# Fitting a nanobody to a Microbacterium TfoX domain protein

The target is a TfoX N-terminal domain-containing protein from Microbacterium, possibly a single domain of it.

Target sequence: MAYNPDLADRVRAIIGEPVEERRMMGSLAFCVNGRIAVGVSGDEAFFPVGGGAALDVALTRGAHRLTMPGGRSAPFAALTDPPDDVLADWIAEALERLSGR

Starting nanobody: ELQLVESGGGLVQAGGSLTVSCAASGRAGFVVSMGWSRQAPGKERELVAGIRRGGRTEYADSVKGRFTISRDNAKNTLYLQMNSLKPEDTAMYYCAADTIDISGGSPPIREVYWGQGTQVTVSG

The site spans the target's helical residues I14, I15 and D85 to L98, the strand residue V32, and nearby loops. The binder reaches it with its three variable loops, CDR1, CDR2 and CDR3. Numbering is sequential along each chain and follows no antibody scheme.

All structures and binding outcomes here are computational predictions, not measurements. Every swap is in the binder, and each mutant is compared with the working design, the best so far.

## The loops over the target helices

What does F30Y+S103Y do to the starting design?

Result: The predicted effect is strongly negative. Binder F30, in CDR1, originally nestles among target I14, I15, I91, A92 and L95, while S103 in CDR3 grazes target E17. The mutant cannot be placed reliably. Tyrosine's hydroxyl may suit that nonpolar patch poorly, though either swap could be responsible.

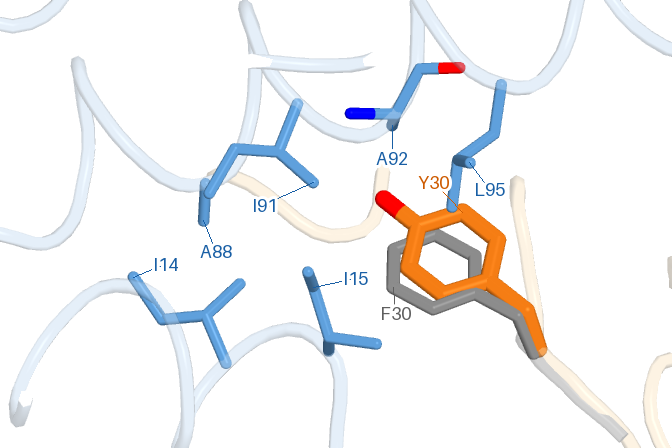
F30Y beside target I14, I15, A88, I91, A92 and L95, with the old side chain gray, the new one orange and target residues blue. Each close-up shows one of several predicted models, with close polar atoms joined by dashes; only those that persist from model to model count as bonds in the text.

How does R53L+I100Y fare?

Result: It ranks lower. Binder R53 in CDR2 hydrogen-bonds to the backbone of target I14, and I100 in CDR3 rests against target L95, E96 and S99. Leucine's side chain cannot make that bond, and tyrosine may be too bulky, but the mutant's position is too uncertain to tell.

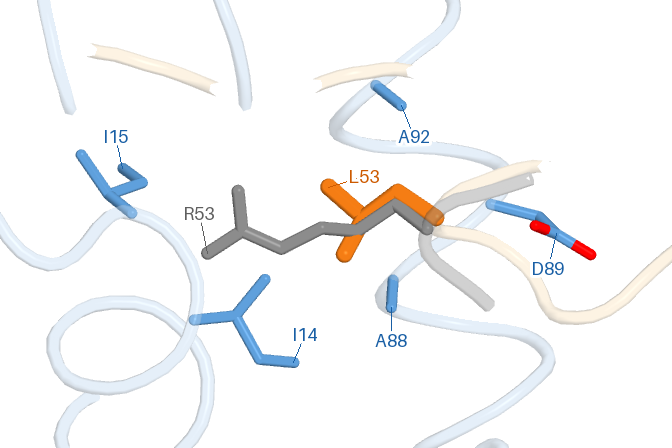
R53L with target I14, I15, A88, D89 and A92.

What happens with G54Q+S103V?

Result: The calculation strongly disfavors it. The backbone of binder G54 in CDR2 normally hydrogen-bonds to target D89, whereas S103 is peripheral. No dependable arrangement emerges after the swaps, perhaps because this part of CDR2 needs glycine's small size or backbone freedom.

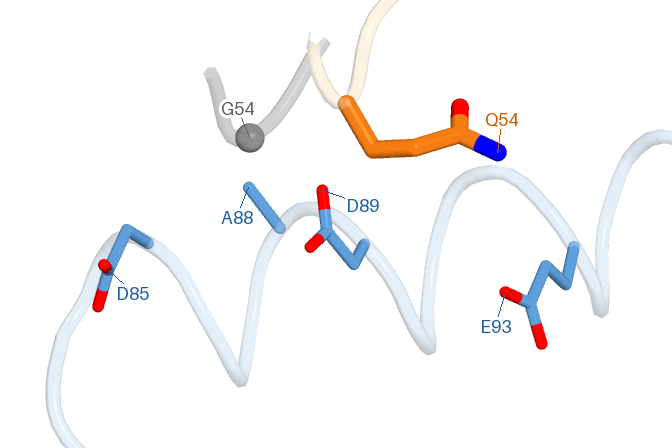
G54Q with target D85, A88, D89 and E93.

What about F30Y+G105T?

Result: The modelled interaction gets much weaker, so the starting design stays. Binder G105 in CDR3 only brushes target N33 beforehand, and the mutant has no reliable placement. Two such outcomes sharing F30Y cast suspicion on the tyrosine without isolating it.

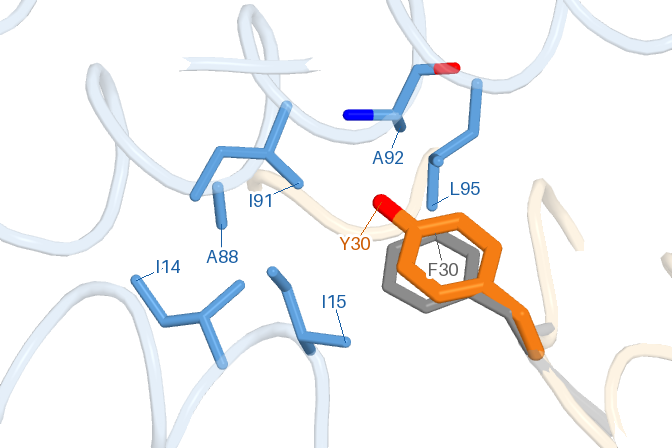
F30Y among target I14, I15, A88, I91, A92 and L95.

## Contacts along CDR3 and CDR2

Where does D98K+I102L rank?

Result: It ranks higher and becomes the working design. In CDR3, L102 keeps isoleucine's contact with target V32 and also reaches target L95, suggesting a better nonpolar fit. Binder K98 makes no lasting contact, though its charge reversal may contribute. Binder R52 gains a salt bridge to target E93. Binder R110 trades its salt bridge with target E96 for a hydrogen bond to that residue's backbone, and settles against target S99.

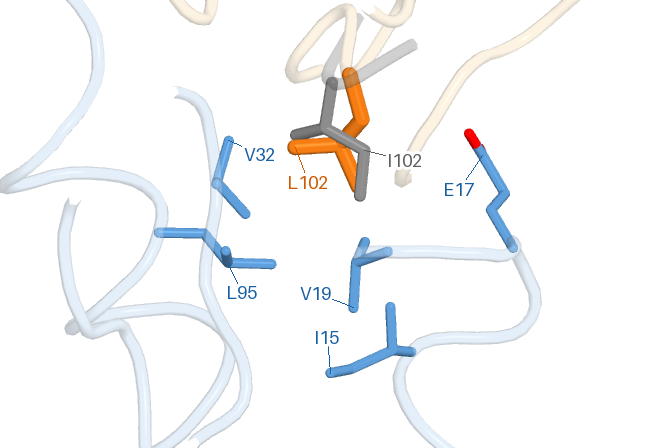
I102L with target I15, E17, V19, V32 and L95.

What follows from V31T+R53V?

Result: The predicted effect is positive, and both swaps are kept. Binder position 53 exchanges its hydrogen bond to target I14 for contact with target A88, a plausible partner for compact, nonpolar valine. Position 31 in CDR1 has no stable contact either way. Binder V32 gains contact with target A92, while R52 loses its bridge to target E93.

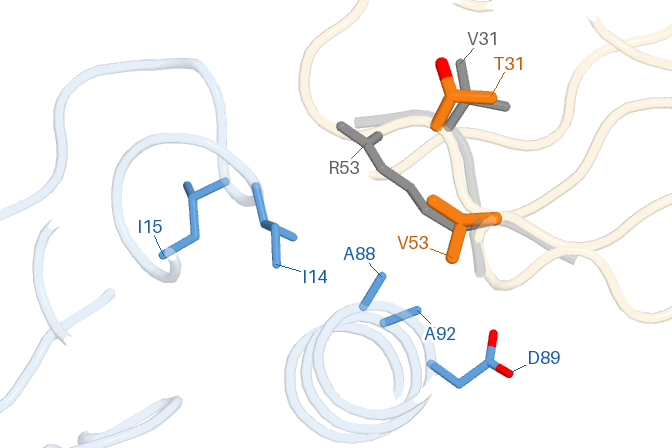
R53V and V31T with target I14, I15, A88, D89 and A92.

How does the calculation treat F30W+R52K+G54H+R110N?

Result: It is strongly disfavored. The swaps enlarge the binder's ring at 30 and alter the residues bonding to target E96, D89 and S99. With all three loops changed and no trustworthy model of the complex, the cause cannot be narrowed down.

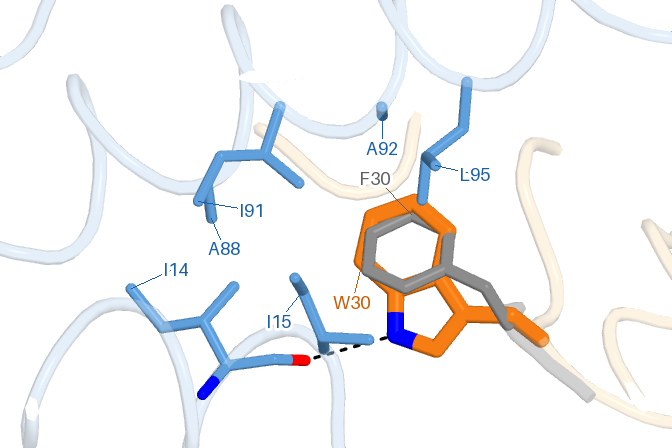
F30W with target I14, I15, A88, I91, A92 and L95.

What is the effect of R56Q+L102V?

Result: The modelled interaction gets weaker. Neutral glutamine in CDR2 loses the salt bridge that binder R56 makes with target D89 at this stage. Binder V102 retains leucine's contacts with target E17, V32 and L95 and adds V19, while binder R110 stops resting on target S99. The missing charge pair is one plausible cause.

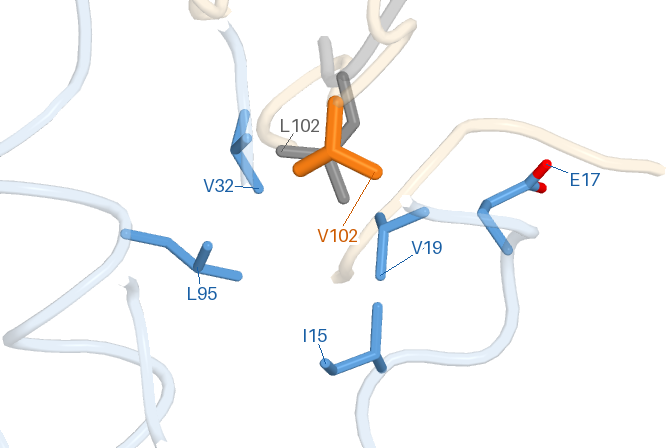
L102V with target I15, E17, V19, V32 and L95.

## The CDR3 tip and the CDR1 face

What does D101R+S103N+P107N+I109S do in CDR3?

Result: It is predicted to be tolerated, with no clear change, and is not kept. These positions touch the target lightly at most, before or after. Binder R56 gains a salt bridge to target E93, and G105 and P108 engage target N33. However, binder L102 loses target V32, and P108 loses target L98 and G100, so gains and losses may cancel.

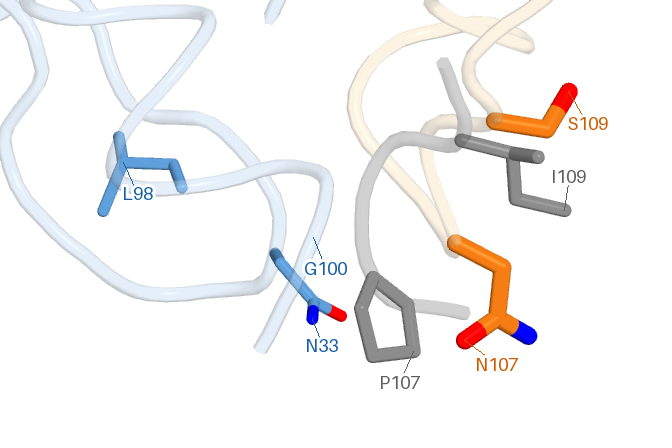
P107N and I109S with target N33, L98 and G100.

How does G29N+P108T compare?

Result: The predicted effect is negative. Binder P108 lies against target V32, L98 and S99 and shares a backbone hydrogen bond with target G100, whereas threonine merely skims S99. Position 29 in CDR1 grazes target E17 either way, so losing proline's rigid, nonpolar ring seems the likelier explanation.

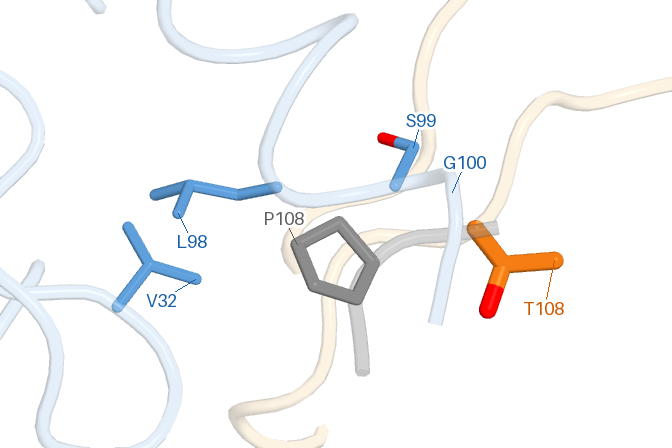
P108T with target V32, L98, S99 and G100.

What comes of F30Y+R52G+R56I+P108S?

Result: It ranks far lower. The binder shifts to another surface, with Y30 against target R72, S73, A74 and P75, and I56 against target A2. Binder G52 makes only glancing contacts and S108 none that last. Removing the arginines' salt bridges to target E96 and D89 while altering both rings probably leaves too little to hold the original site.

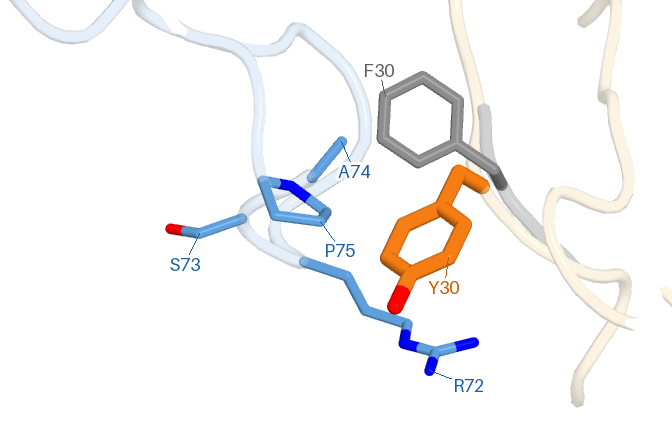
F30Y with target R72, S73, A74 and P75.

And R27E+F30I, both in CDR1?

Result: The pair is predicted to be very damaging. Of the patch that phenylalanine covers, isoleucine reaches only target I15, suggesting that a smaller nonpolar group cannot replace the ring. Binder E27 loses arginine's faint contact with target E17, whose charge it now shares. Binder I100 and L102 also lose target L95.

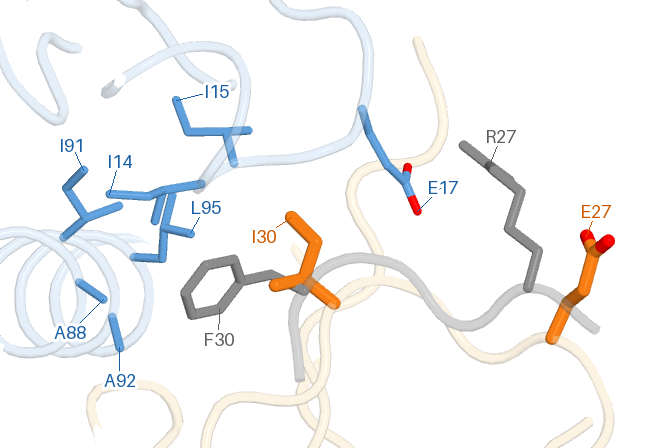
F30I and R27E with target I14, I15, E17, A88, I91, A92 and L95.

Where does G105L+S106T land?

Result: It ranks about level and is set aside. Both CDR3 positions give up light contact with target N33, and binder V32 loses target A92. These contacts appear to matter little here.

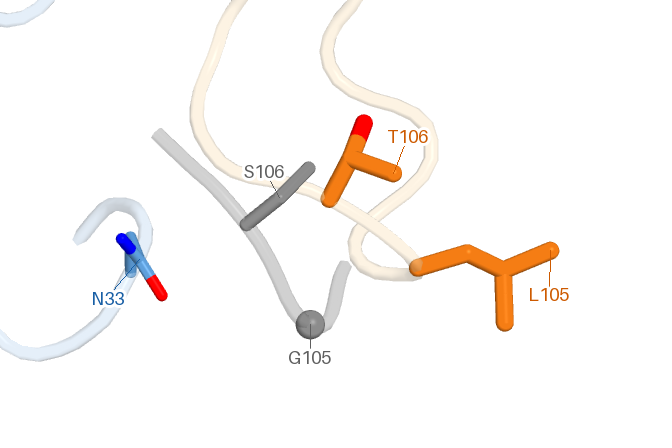
G105L and S106T with target N33.

What happens with V32Y+P108F?

Result: The modelled interaction gets far weaker. Binder Y32 keeps target E96 but loses A92, and F108 preserves proline's packing partners but not the backbone bond to target G100. Binder F30 also loses target I91, and L102 loses target L95, as though the larger rings prop the surfaces apart.

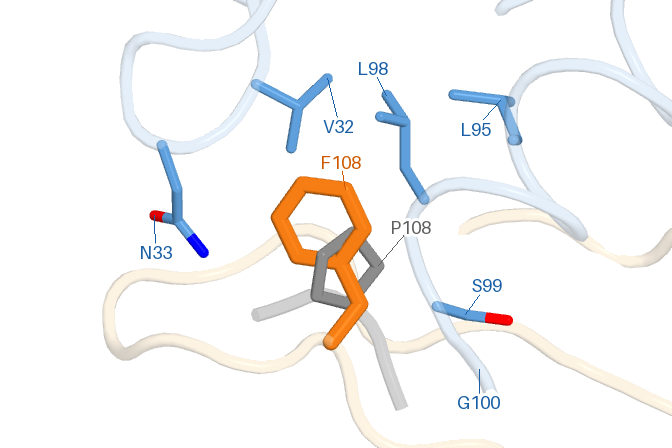
P108F with target V32, N33, L95, L98, S99 and G100.

## The rim and neighbouring contacts

How does A28G+T57R+D101K+S103G fare?

Result: It is favored by the calculation and becomes the working design. None of these positions, spread over the three loops, holds a steady target contact before or after, so contacts do not explain the gain. Added positive charge might complement the acidic site, or the glycines might ease loop strain.

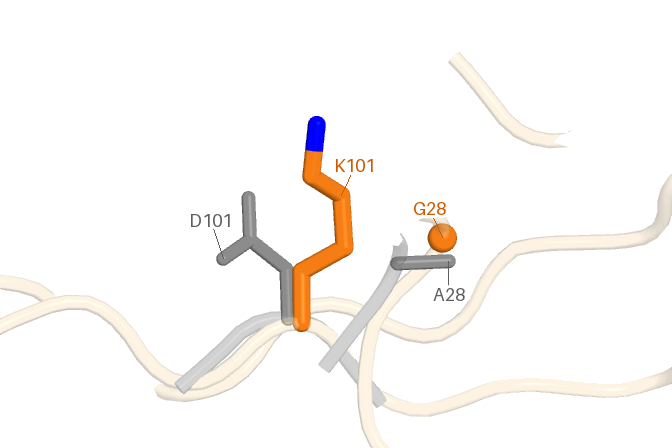
A28G and D101K, with no target residue near enough to draw.

What does G54L+L102F do?

Result: The predicted effect is strongly negative. Beforehand, binder G54 bonds to target D89 and L102 sits against target E17 and L95. Afterwards, the binder has no convincing placement. Both swaps add bulk, so crowding at either position is possible.

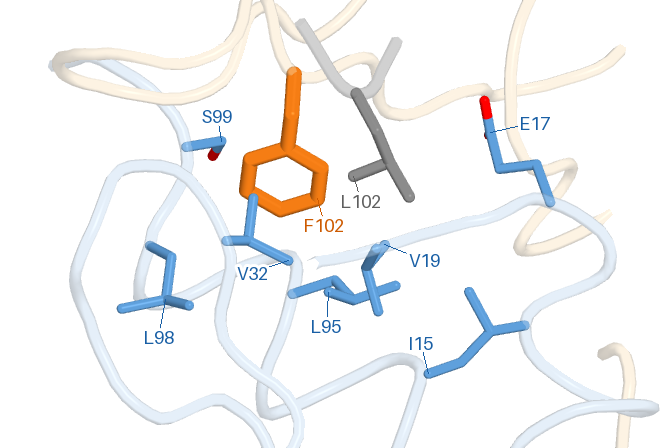
L102F with target I15, E17, V19, V32, L95, L98 and S99.

What about K101R+G103N?

Result: The modelled interaction is essentially unchanged, and the working design stays. Neither CDR3 position engages the target steadily in either version, and the positive charge at 101 is preserved, which may explain the indifference.

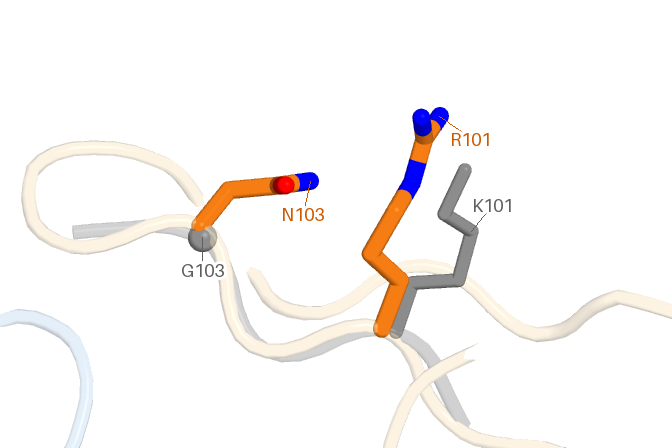
K101R and G103N, with no target residue close enough to show.

How does I100L+L102I+G104E+R110K compare?

Result: It ranks about the same and is not carried forward. Binder L100 still meets target L95 and E96, while I102 keeps target E17 and L95 and adds V19 and V32. Binder K110 stays against target S99 without arginine's hydrogen bonds. Binder E104 no longer brushes target N33, and binder V32 loses target A92. Extra packing may offset the lost bonds.

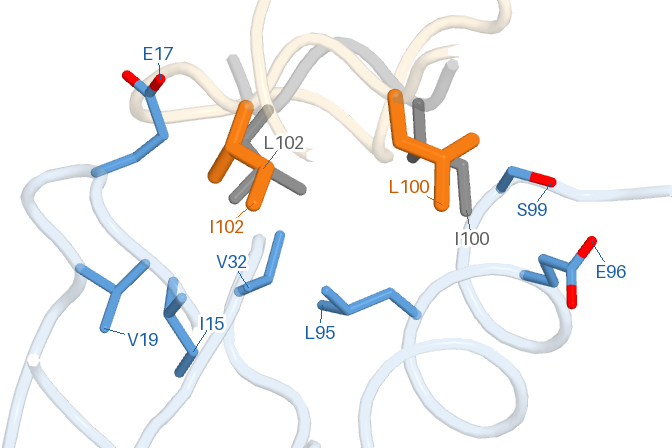
L102I and I100L with target I15, E17, V19, V32, L95, E96 and S99.

What is the effect of R52Y+P108N?

Result: It is predicted to be highly damaging. Binder R52 by now only skirts target D89, A92, E93 and E96, whereas P108 remains closely engaged. The mutant cannot be positioned with confidence. Losing the proline, a positive charge near acidic residues, or both could account for this.

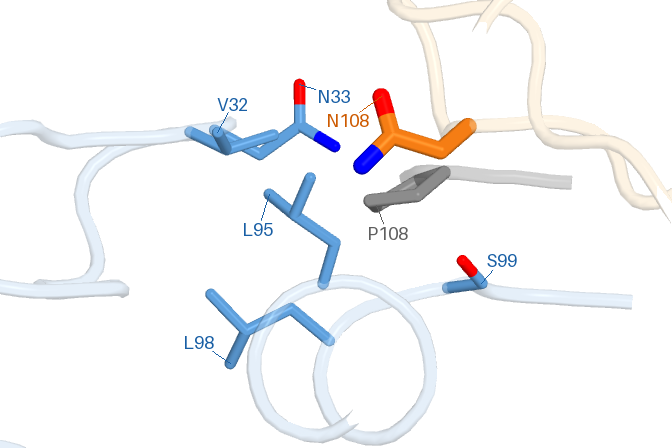
P108N with target V32, N33, L95, L98 and S99.

## The whole interface

The best design carries A28G+V31T+R53V+T57R+D98K+D101K+I102L+S103G. It ranks far higher than the start, and its interface is predicted with moderate confidence.

Final nanobody: ELQLVESGGGLVQAGGSLTVSCAASGRGGFTVSMGWSRQAPGKERELVAGIRVGGRREYADSVKGRFTISRDNAKNTLYLQMNSLKPEDTAMYYCAAKTIKLGGGSPPIREVYWGQGTQVTVSG

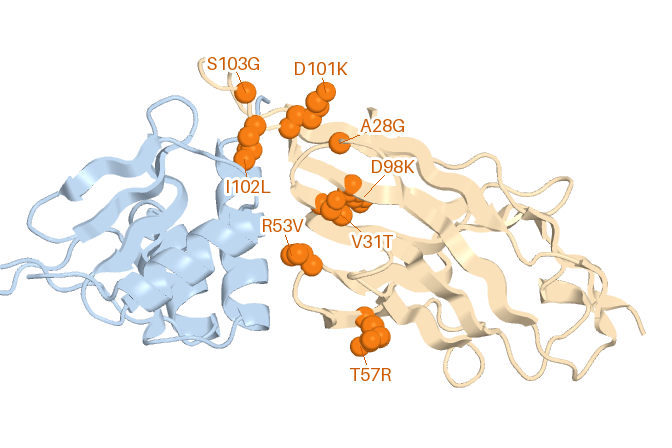
The final complex, with the target pale blue, the binder pale orange and side chains that differ from the start as orange spheres.

What does this target want from a binder?

The predictions favor closely fitted nonpolar contacts. Binder F30 covers target I14, I15, I91, A92 and L95, while binder P108 meets target V32, L98 and S99, and binder G54 offers its backbone to target D89. Every mutant replacing one of these three ranks lower, although each also carries other swaps.

Around them, the models favor compact valines at binder positions 32 and 53, and leucine or isoleucine at 100 and 102. Arginine at 110 supplies hydrogen bonds, with lysine tolerated in one combination. Positive charge around the rim appears compatible with this acidic site, and binder positions 103 to 107 accept some variety.

The predictions argue against resizing F30 or making it more polar, giving G54 a side chain, replacing P108, putting aromatic bulk at binder positions 32, 100 or 102, and removing the arginines at 52 and 56.